Designing a nanobody against an ApeI dehydratase-like protein

The target is an ApeI dehydratase-like domain-containing protein from Cellvibrio, possibly one domain of it: MVANTPVEVARRPVLIDVKVAQGHVDAQLLVTPELAGFAGHFPDFPILPGVVQLDWAIHYAQEFLLLDEPVVRVERLKFTCPISPNTQLQLSLIYDAGRASVDFRFYRPIEGLKGEDGARELLFSQGRLIYPTESVRT

The starting nanobody, numbered sequentially along its chain, is: EVQLVESGGGVVQPGGSLRLSCVASRIKSILKYMAWYRQTPGNQRDWLATIDSSGIPYYADSVKGRFTVSRDNAKNTVYLQMNSLRPEDTALYYCRDLRRGYWGQGTLVTVSS

Here is the predicted structure of the unmutated complex.
Amino acid sequence: MVANTPVEVARRPVLIDVKVAQGHVDAQLLVTPELAGFAGHFPDFPILPGVVQLDWAIHYAQEFLLLDEPVVRVERLKFTCPISPNTQLQLSLIYDAGRASVDFRFYRPIEGLKGEDGARELLFSQGRLIYPTESVRT
Amino acid sequence: EVQLVESGGGVVQPGGSLRLSCVASRIKSILKYMAWYRQTPGNQRDWLATIDSSGIPYYADSVKGRFTVSRDNAKNTVYLQMNSLRPEDTALYYCRDLRRGYWGQGTLVTVSS
């Protein structure tokens, strides 16, 4: 009776590259079609659910900014453009210790002519993760 | 100062195998996220495989089923086992410590008859 249960479905993207500077993370992610977040969302037009994007931002903040405290709330959450399977996806995390917050942006660089000006990127979503402002030890 | 040294490259016939090693020296902490890449002249480096902090491997479609990444924490070493090699696998192979951003010097793999 064992082999009929799905064994394991990936919840998170593949980490291809990451650059970490004090308080700043920029990660290159591969959004694979096999991700659990695409199941049933939606037939013939897979789109990554917003709650999954939030889970990823929180996860990588834990891994690369060492923010192990639970997120208290999310502010300024916006979903601008859908994320599809095989999307070339970048994640920016910027920590602000004074506000105890992380600003996240999921985006993709837009190909353009060399030397072209301006913000050549496609923004998929953004938000601000708020953490506890006081030290809590257990 | 962290230093990554790749080794194990060489000349091999199509269908052959090679095992690449990436040894991290001057490092006191565990290798968490390590990745392998390759580069041909005039092209960007292509991602091949990542081994995450839990030891779970991930592969690019072009090498899935032929390449295996693994880690030996006691030796601070990451391996890339390459089987069923093809002429298009000819490249300079690099490892990278993703957490710290360091690159190795590369090891050349040539697959030719």
């Amino acid at each position: 009776m064992v082999a009929n249960t799905p064994v394991e479905v990936a919840r998170r993207p593949v980490l291809i590259d990451v650059k970490v500077a004090q308080g700043h993370v920029d990660a290159q992610l591969l959004v694979t079609p096999e991700l659990a977040g695409f199941a049933g969302h939606f037939p013939d037009f897979p789109i990554l659910p917003g709650v999954v994007q939030l889970d990823w931002a929180i996860h990588y903040a834990q891994e690369f900014l060492l923010l192990d405290e639970p997120v208290v709330r999310v502010e300024r959450l916006k979903f601008t453009c859908p994320i599809s399977p095989n999307t070339q996806l970048q994640l920016s995390l910027i920590y602000d210790a004074g506000r105890a917050s992380v600003d996240f942006r999921f985006y993709r660089p837009i190909e353009g002519l060399k030397g072209e000006d301006g913000a050549r990127e496609l923004l998929f979503s953004q938000g601000r993760l708020i953490y506890p402002t006081e030290s809590v030890r257990t | 100062e962290v230093q990554l040294v790749e080794s194990g490259g060489g000349v091999v016939q199509p269908g052959g195998s090679l095992r690449l090693s990436c040894v991290a020296s001057r490092i006191k902490s565990i290798l968490k996220y390590m990745a392998w890449y390759r580069q041909t002249p005039g092209n960007q480096r292509d991602w091949l495989a990542t081994i995450d902090s839990s030891g779970i491997p991930y592969y690019a479609d072009s090498v899935k089923g032929r390449f295996t990444v693994s880690r030996d924490n006691a030796k601070n070493t990451v391996y890339l086992q390459m089987n069923s090699l093809r002429p298009e696998d000819t490249a300079l192979y690099y490892c990278r410590d993703l957490r710290r951003g360091y690159w190795g010097q590369g090891t050349l793999v040539t697959v030719s008859s």

Every structure and every change in binding described here is a computer prediction, not a measurement.

Could G101Q boost the binder's affinity for the target? Gly101, in the binder's CDR3 loop, has no side chain and makes no steady contact. Yes, the substitution is predicted to boost binding. Gln101 hydrogen-bonds to the backbone of the target's Val18 and Val20 and rests against Lys19 and Val20, while the binder's Arg96 gains a hydrogen bond to the Val18 backbone. A glutamine amide can both donate and accept hydrogen bonds, which probably suits the exposed backbone of this target strand. The variant becomes the best design so far.

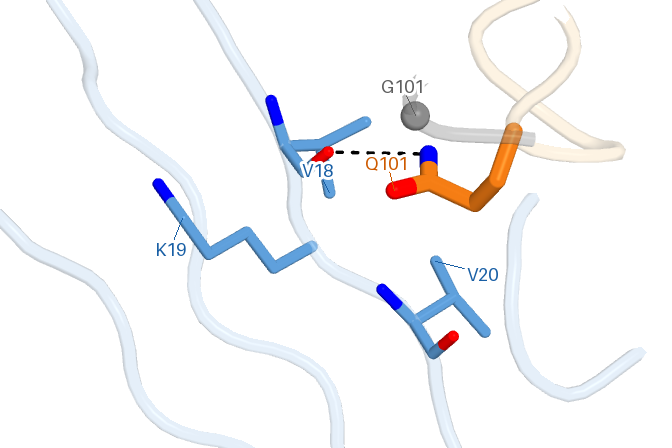
G101Q beside the target's Val18, Lys19 and Val20, with the old side chain in gray, the new one in orange and target residues in blue. In every panel, a dashed line is a polar contact in that particular model; the text counts only contacts that most of the models share.

Would Y58F strengthen the binder's grip? Tyr58, in CDR2, lies against the target's Val14. No, predicted binding stays roughly where it was. Phe58 touches the same valine, so the tyrosine's hydroxyl appears to add little. Tyr58 stays for now.

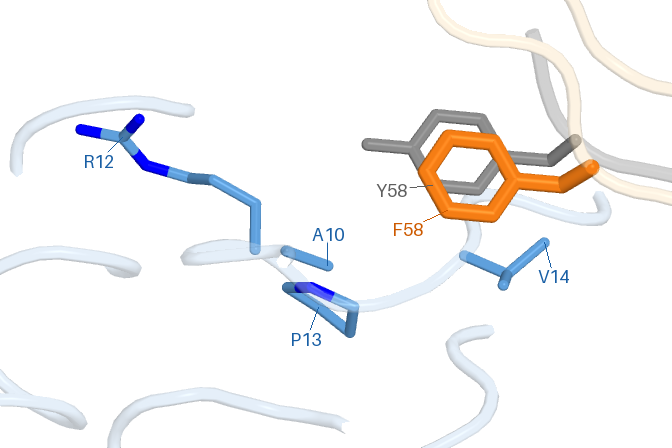
Y58F with the target's Ala10, Arg12, Pro13 and Val14.

Is binding diminished in the R96T variant? Arg96, in CDR3, forms a salt bridge with the target's Asp17 as well as its hydrogen bond to the Val18 backbone. Yes, predicted binding is greatly diminished. The model cannot place the variant on the target with confidence. Threonine is short and uncharged, so it probably can neither pair with the aspartate nor reach the strand. Arg96 is kept.

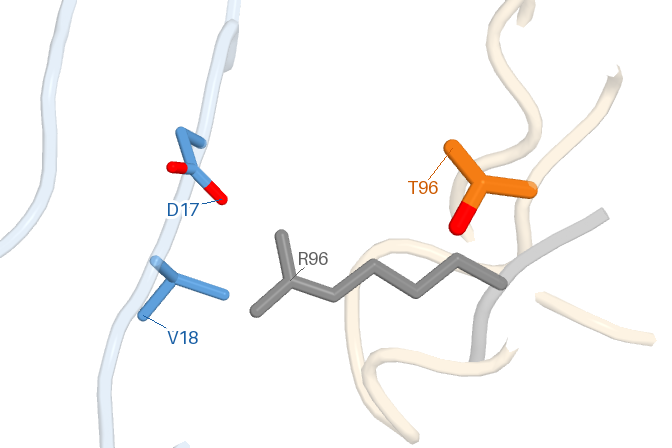
R96T with the target's Asp17 and Val18.

Could I30P and Y58N together raise affinity? Ile30, in CDR1, has no steady contact with the target, and Tyr58 touches Val14. Yes, the pair likely improves binding in the model. Pro30 makes no steady contact either, and Asn58 still meets Val14. Elsewhere, the binder's Arg99 gains contact with the target's Leu66 and loses a hydrogen bond to the backbone of Glu63. Proline may stiffen CDR1, and position 58 seems not to need a ring, but neither substitution can be credited alone. Both are carried forward.

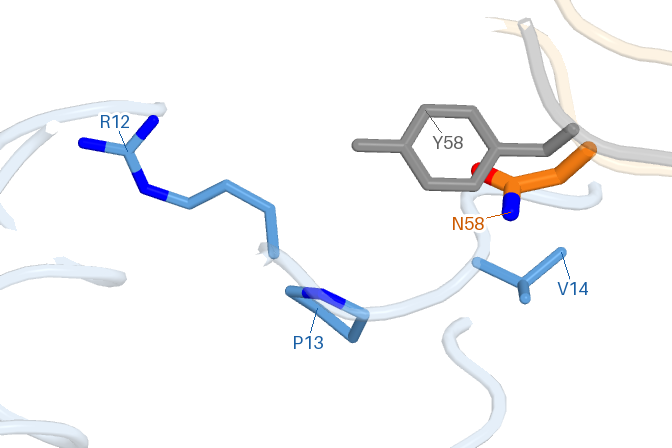
Y58N with the target's Arg12, Pro13 and Val14.

Would Y33R with L98F tighten the hold on the target? In the best design so far, Tyr33 of CDR1 touches the target's Leu15, Glu63 and Phe64 and hydrogen-bonds to His59, while Leu98 of CDR3 nestles against Leu15, Val18 and Phe64. No, the predicted hold is much weaker, and no reliable binding arrangement emerges. Both original residues cover the same largely hydrophobic patch, where a charged arginine or a bulkier phenylalanine could fit poorly. Either might be responsible, and both are discarded.

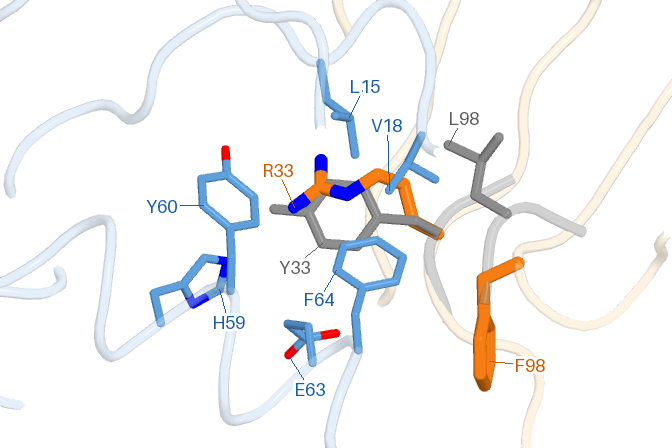
Y33R and L98F, laid onto the earlier design's pose, with the target's Leu15, Val18, His59, Tyr60, Glu63 and Phe64.

Does binding suffer when L98F is paired with N58M? Asn58 touches the target's Val14, and Leu98 sits against Leu15, Val18 and Phe64. Yes, predicted binding falls sharply. Met58 still reaches Val14, and Phe98 keeps the leucine's partners while adding Ile16 and Asp17, so the contacts alone do not explain the drop. The ring may crowd the strand, though the methionine could also be at fault. Touching more of the target need not mean fitting it better, and neither substitution is kept.

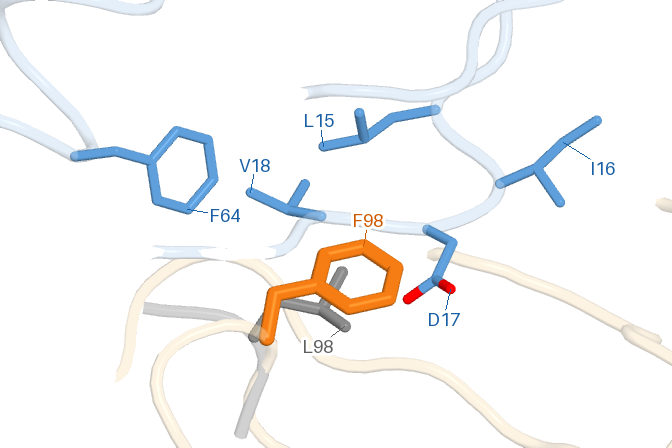
L98F with the target's Leu15, Ile16, Asp17, Val18 and Phe64.

Could L98P alone improve affinity? It replaces the same leucine that lies among the target's Leu15, Val18 and Phe64. No, it is predicted to reduce binding severely, leaving the binder's position uncertain. Proline has less reach than leucine and constrains the backbone, so it may both uncover the hydrophobic patch and distort CDR3. Leu98 remains.

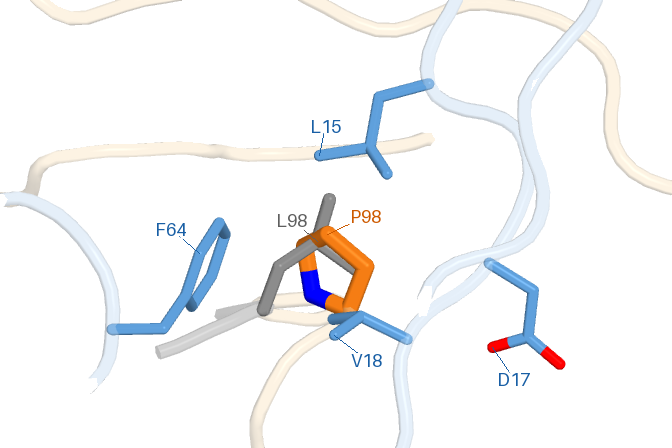
L98P, laid onto the earlier design's pose, with the target's Leu15, Asp17, Val18 and Phe64.

Would D52S strengthen the grip? Asp52, in CDR2, makes no steady contact with the target. Yes, it strengthens predicted binding. Ser52 makes no steady contact either, but the binder's Lys32 now reaches the target's Leu66. The effect looks indirect: removing a negative charge may free that lysine, or ease the approach to a surface that carries Glu63. This variant is now the best design so far.

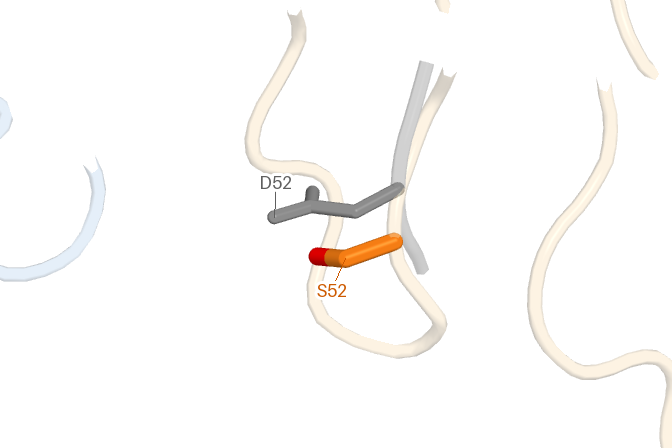
D52S, with no target residue close enough to be drawn.

Is binding reduced in the variant with S54K and L98I? Ser54, in CDR2, has no steady target partner, whereas Leu98 touches the target's Leu15, Val18 and Phe64. Yes, the predicted reduction is large, and the model finds no convincing placement. Isoleucine matches leucine in size but branches closer to the backbone, so shape may matter here as well as hydrophobicity. That reading fits the other replacements of Leu98, although the new lysine cannot be ruled out. Both substitutions are dropped.

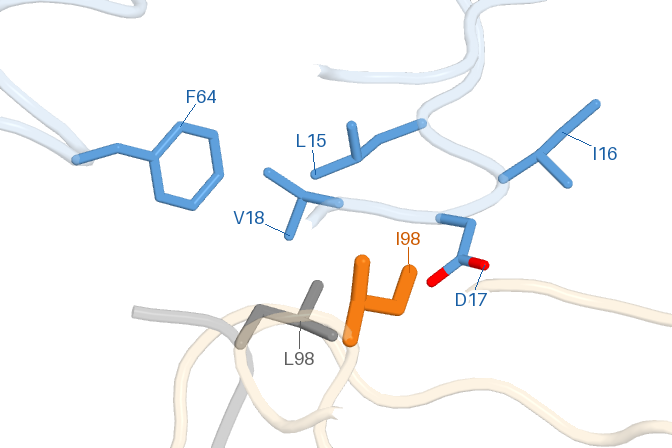
L98I with the target's Leu15, Ile16, Asp17, Val18 and Phe64.

Could R99F boost affinity? Arg99, in CDR3, leans on the target's Phe64 and Leu66. No, binding is expected to stay about level. Phe99 touches the same two residues, while the binder's Tyr33 loses a contact it had with the target's Tyr60. Arginine probably serves here through its long side chain more than its charge, so a ring can stand in for it. With no clear gain, Arg99 stays.

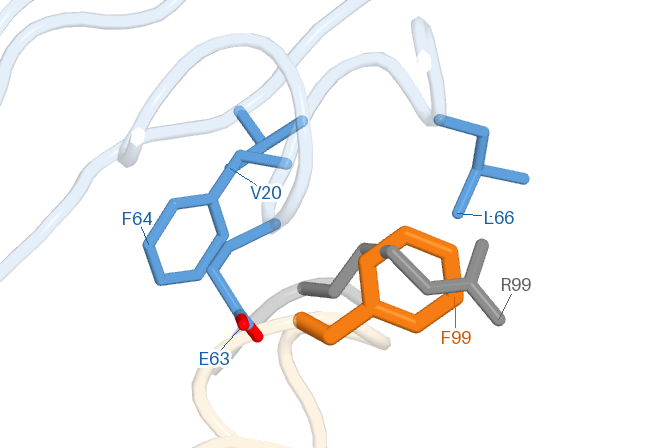
R99F with the target's Val20, Glu63, Phe64 and Leu66.

Would S54T give a firmer grip? The binder's Ser54 has no steady contact with the target. No, computed binding is about the same. Thr54 also finds no steady partner, so its extra methyl group presumably has little to act on. Ser54 is retained.

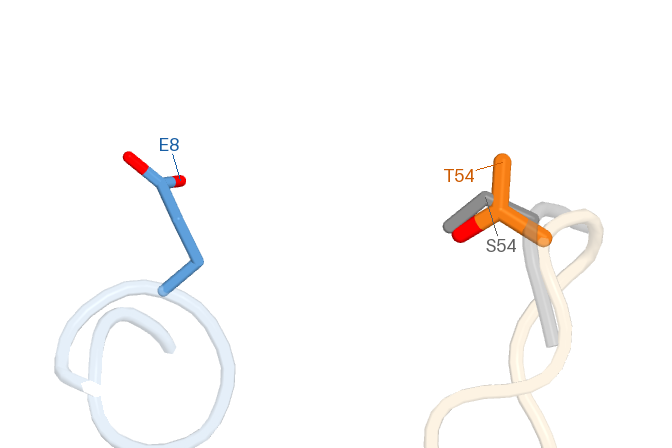
S54T with the target's Glu8.

Is binding diminished when Y33R is combined with P57R? Tyr33 now touches the target's Leu15, Tyr60, Glu63 and Phe64 and hydrogen-bonds to His59, while Pro57, in CDR2, makes no steady contact. Yes, it is predicted to be far weaker, with no dependable model of the complex. Arginine might seem a natural partner for Glu63, but it probably cannot replace a ring among those hydrophobic neighbors. Losing the proline could also loosen CDR2, so the cause remains open. Neither substitution is adopted.

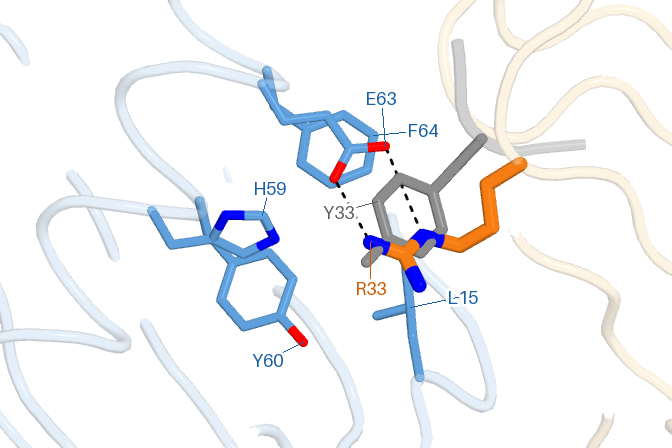
Y33R with the target's Leu15, His59, Tyr60, Glu63 and Phe64.

Could N58P increase affinity? The binder's Asn58 rests against the target's Val14. No, predicted binding drops steeply. Pro58 still touches Val14, but other binder residues lose contacts: Lys32 with Leu66, Tyr33 with Tyr60, and Ser53 its hydrogen bond to Glu63. Tyrosine, phenylalanine and asparagine are all accommodated at position 58, so the likely trouble is proline's constrained backbone, which may shift the neighboring loops. Asn58 is kept.

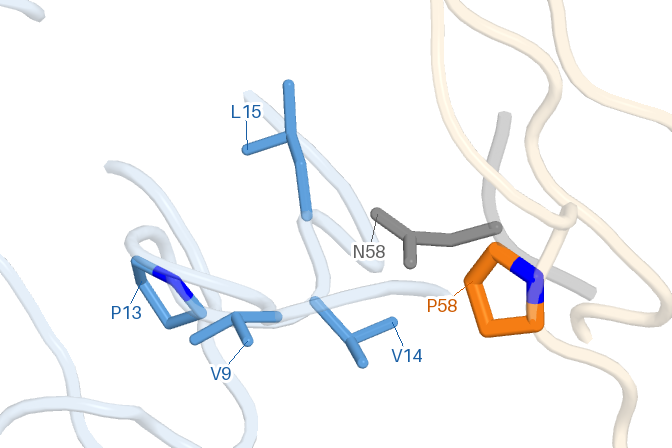
N58P with the target's Val9, Pro13, Val14 and Leu15.

Would Y33V strengthen the hold? The binder's Tyr33 spans the target's Leu15, Tyr60, Glu63 and Phe64, with its hydrogen bond to His59. No, the modelled hold weakens greatly. Val33 reaches only Leu15 and Phe64, and the neighboring Lys32 loses its contacts with Glu63 and Leu66, including a salt bridge to the glutamate. This single substitution suggests that hydrophobicity is not enough, and that the site needs tyrosine's reach and perhaps its hydroxyl. Tyr33 stays.

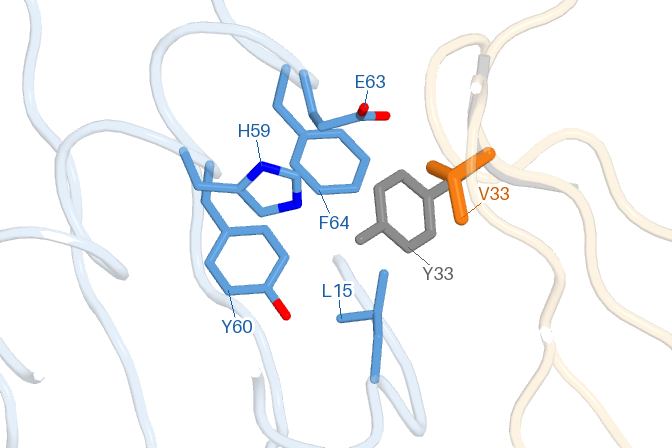
Y33V with the target's Leu15, His59, Tyr60, Glu63 and Phe64.

Is binding lessened in the Q101L variant? The binder's Gln101 hydrogen-bonds to the backbone of the target's Val18 and Val20 and lies along Lys19 and Val20. Yes, predicted binding is much lower, and the binder can no longer be placed reliably. Leucine is similar in size but its side chain forms no hydrogen bonds. Since glutamine also outperforms glycine, the amide is probably what counts. Gln101 is retained.

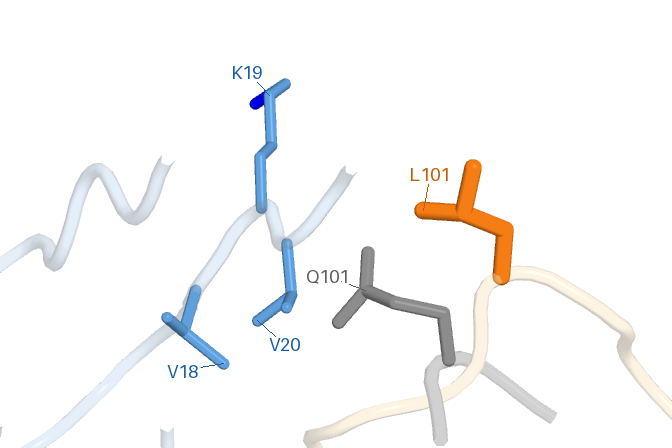
Q101L, laid onto the earlier design's pose, with the target's Val18, Lys19 and Val20.

The best design overall carries I30P, D52S, Y58N and G101Q. It has a confidently modelled interface and is predicted to bind far better than the starting nanobody. Its sequence is: EVQLVESGGGVVQPGGSLRLSCVASRIKSPLKYMAWYRQTPGNQRDWLATISSSGIPNYADSVKGRFTVSRDNAKNTVYLQMNSLRPEDTALYYCRDLRRQYWGQGTLVTVSS

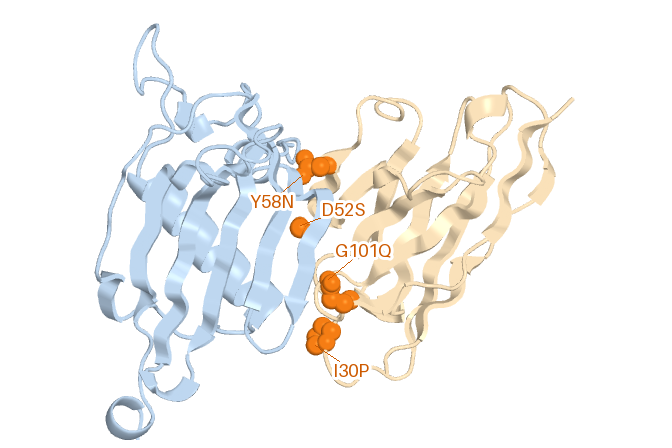
The final complex, with the target in pale blue, the binder in pale orange and the side chains that differ from the start as orange spheres.

The predictions favor a binder that follows the target's strand from Val14 to Val20 with polar side chains. Arginine at binder position 96 pairs with Asp17, and glutamine at 101 hydrogen-bonds to the backbone of Val18 and Val20. The binder's Tyr37 and Thr50 add backbone hydrogen bonds and Trp47 covers Val14 and Ile16, though these three were never varied.

Where that strand meets the target helix bearing Phe64, the predictions favor tyrosine at binder position 33 and leucine at 98. The binder's Lys32 and Ser53 engage Glu63, position 99 accepts arginine or phenylalanine against Phe64 and Leu66, and position 58 accepts a ring or asparagine against Val14. Just off the interface, serine is preferred to aspartate at 52.

The predictions argue against shortening the side chain at binder position 33 or 96, removing the amide at 101, and placing proline at 58 or 98. Arginine at 33 and phenylalanine or isoleucine at 98 also look risky, though each appears only alongside another substitution.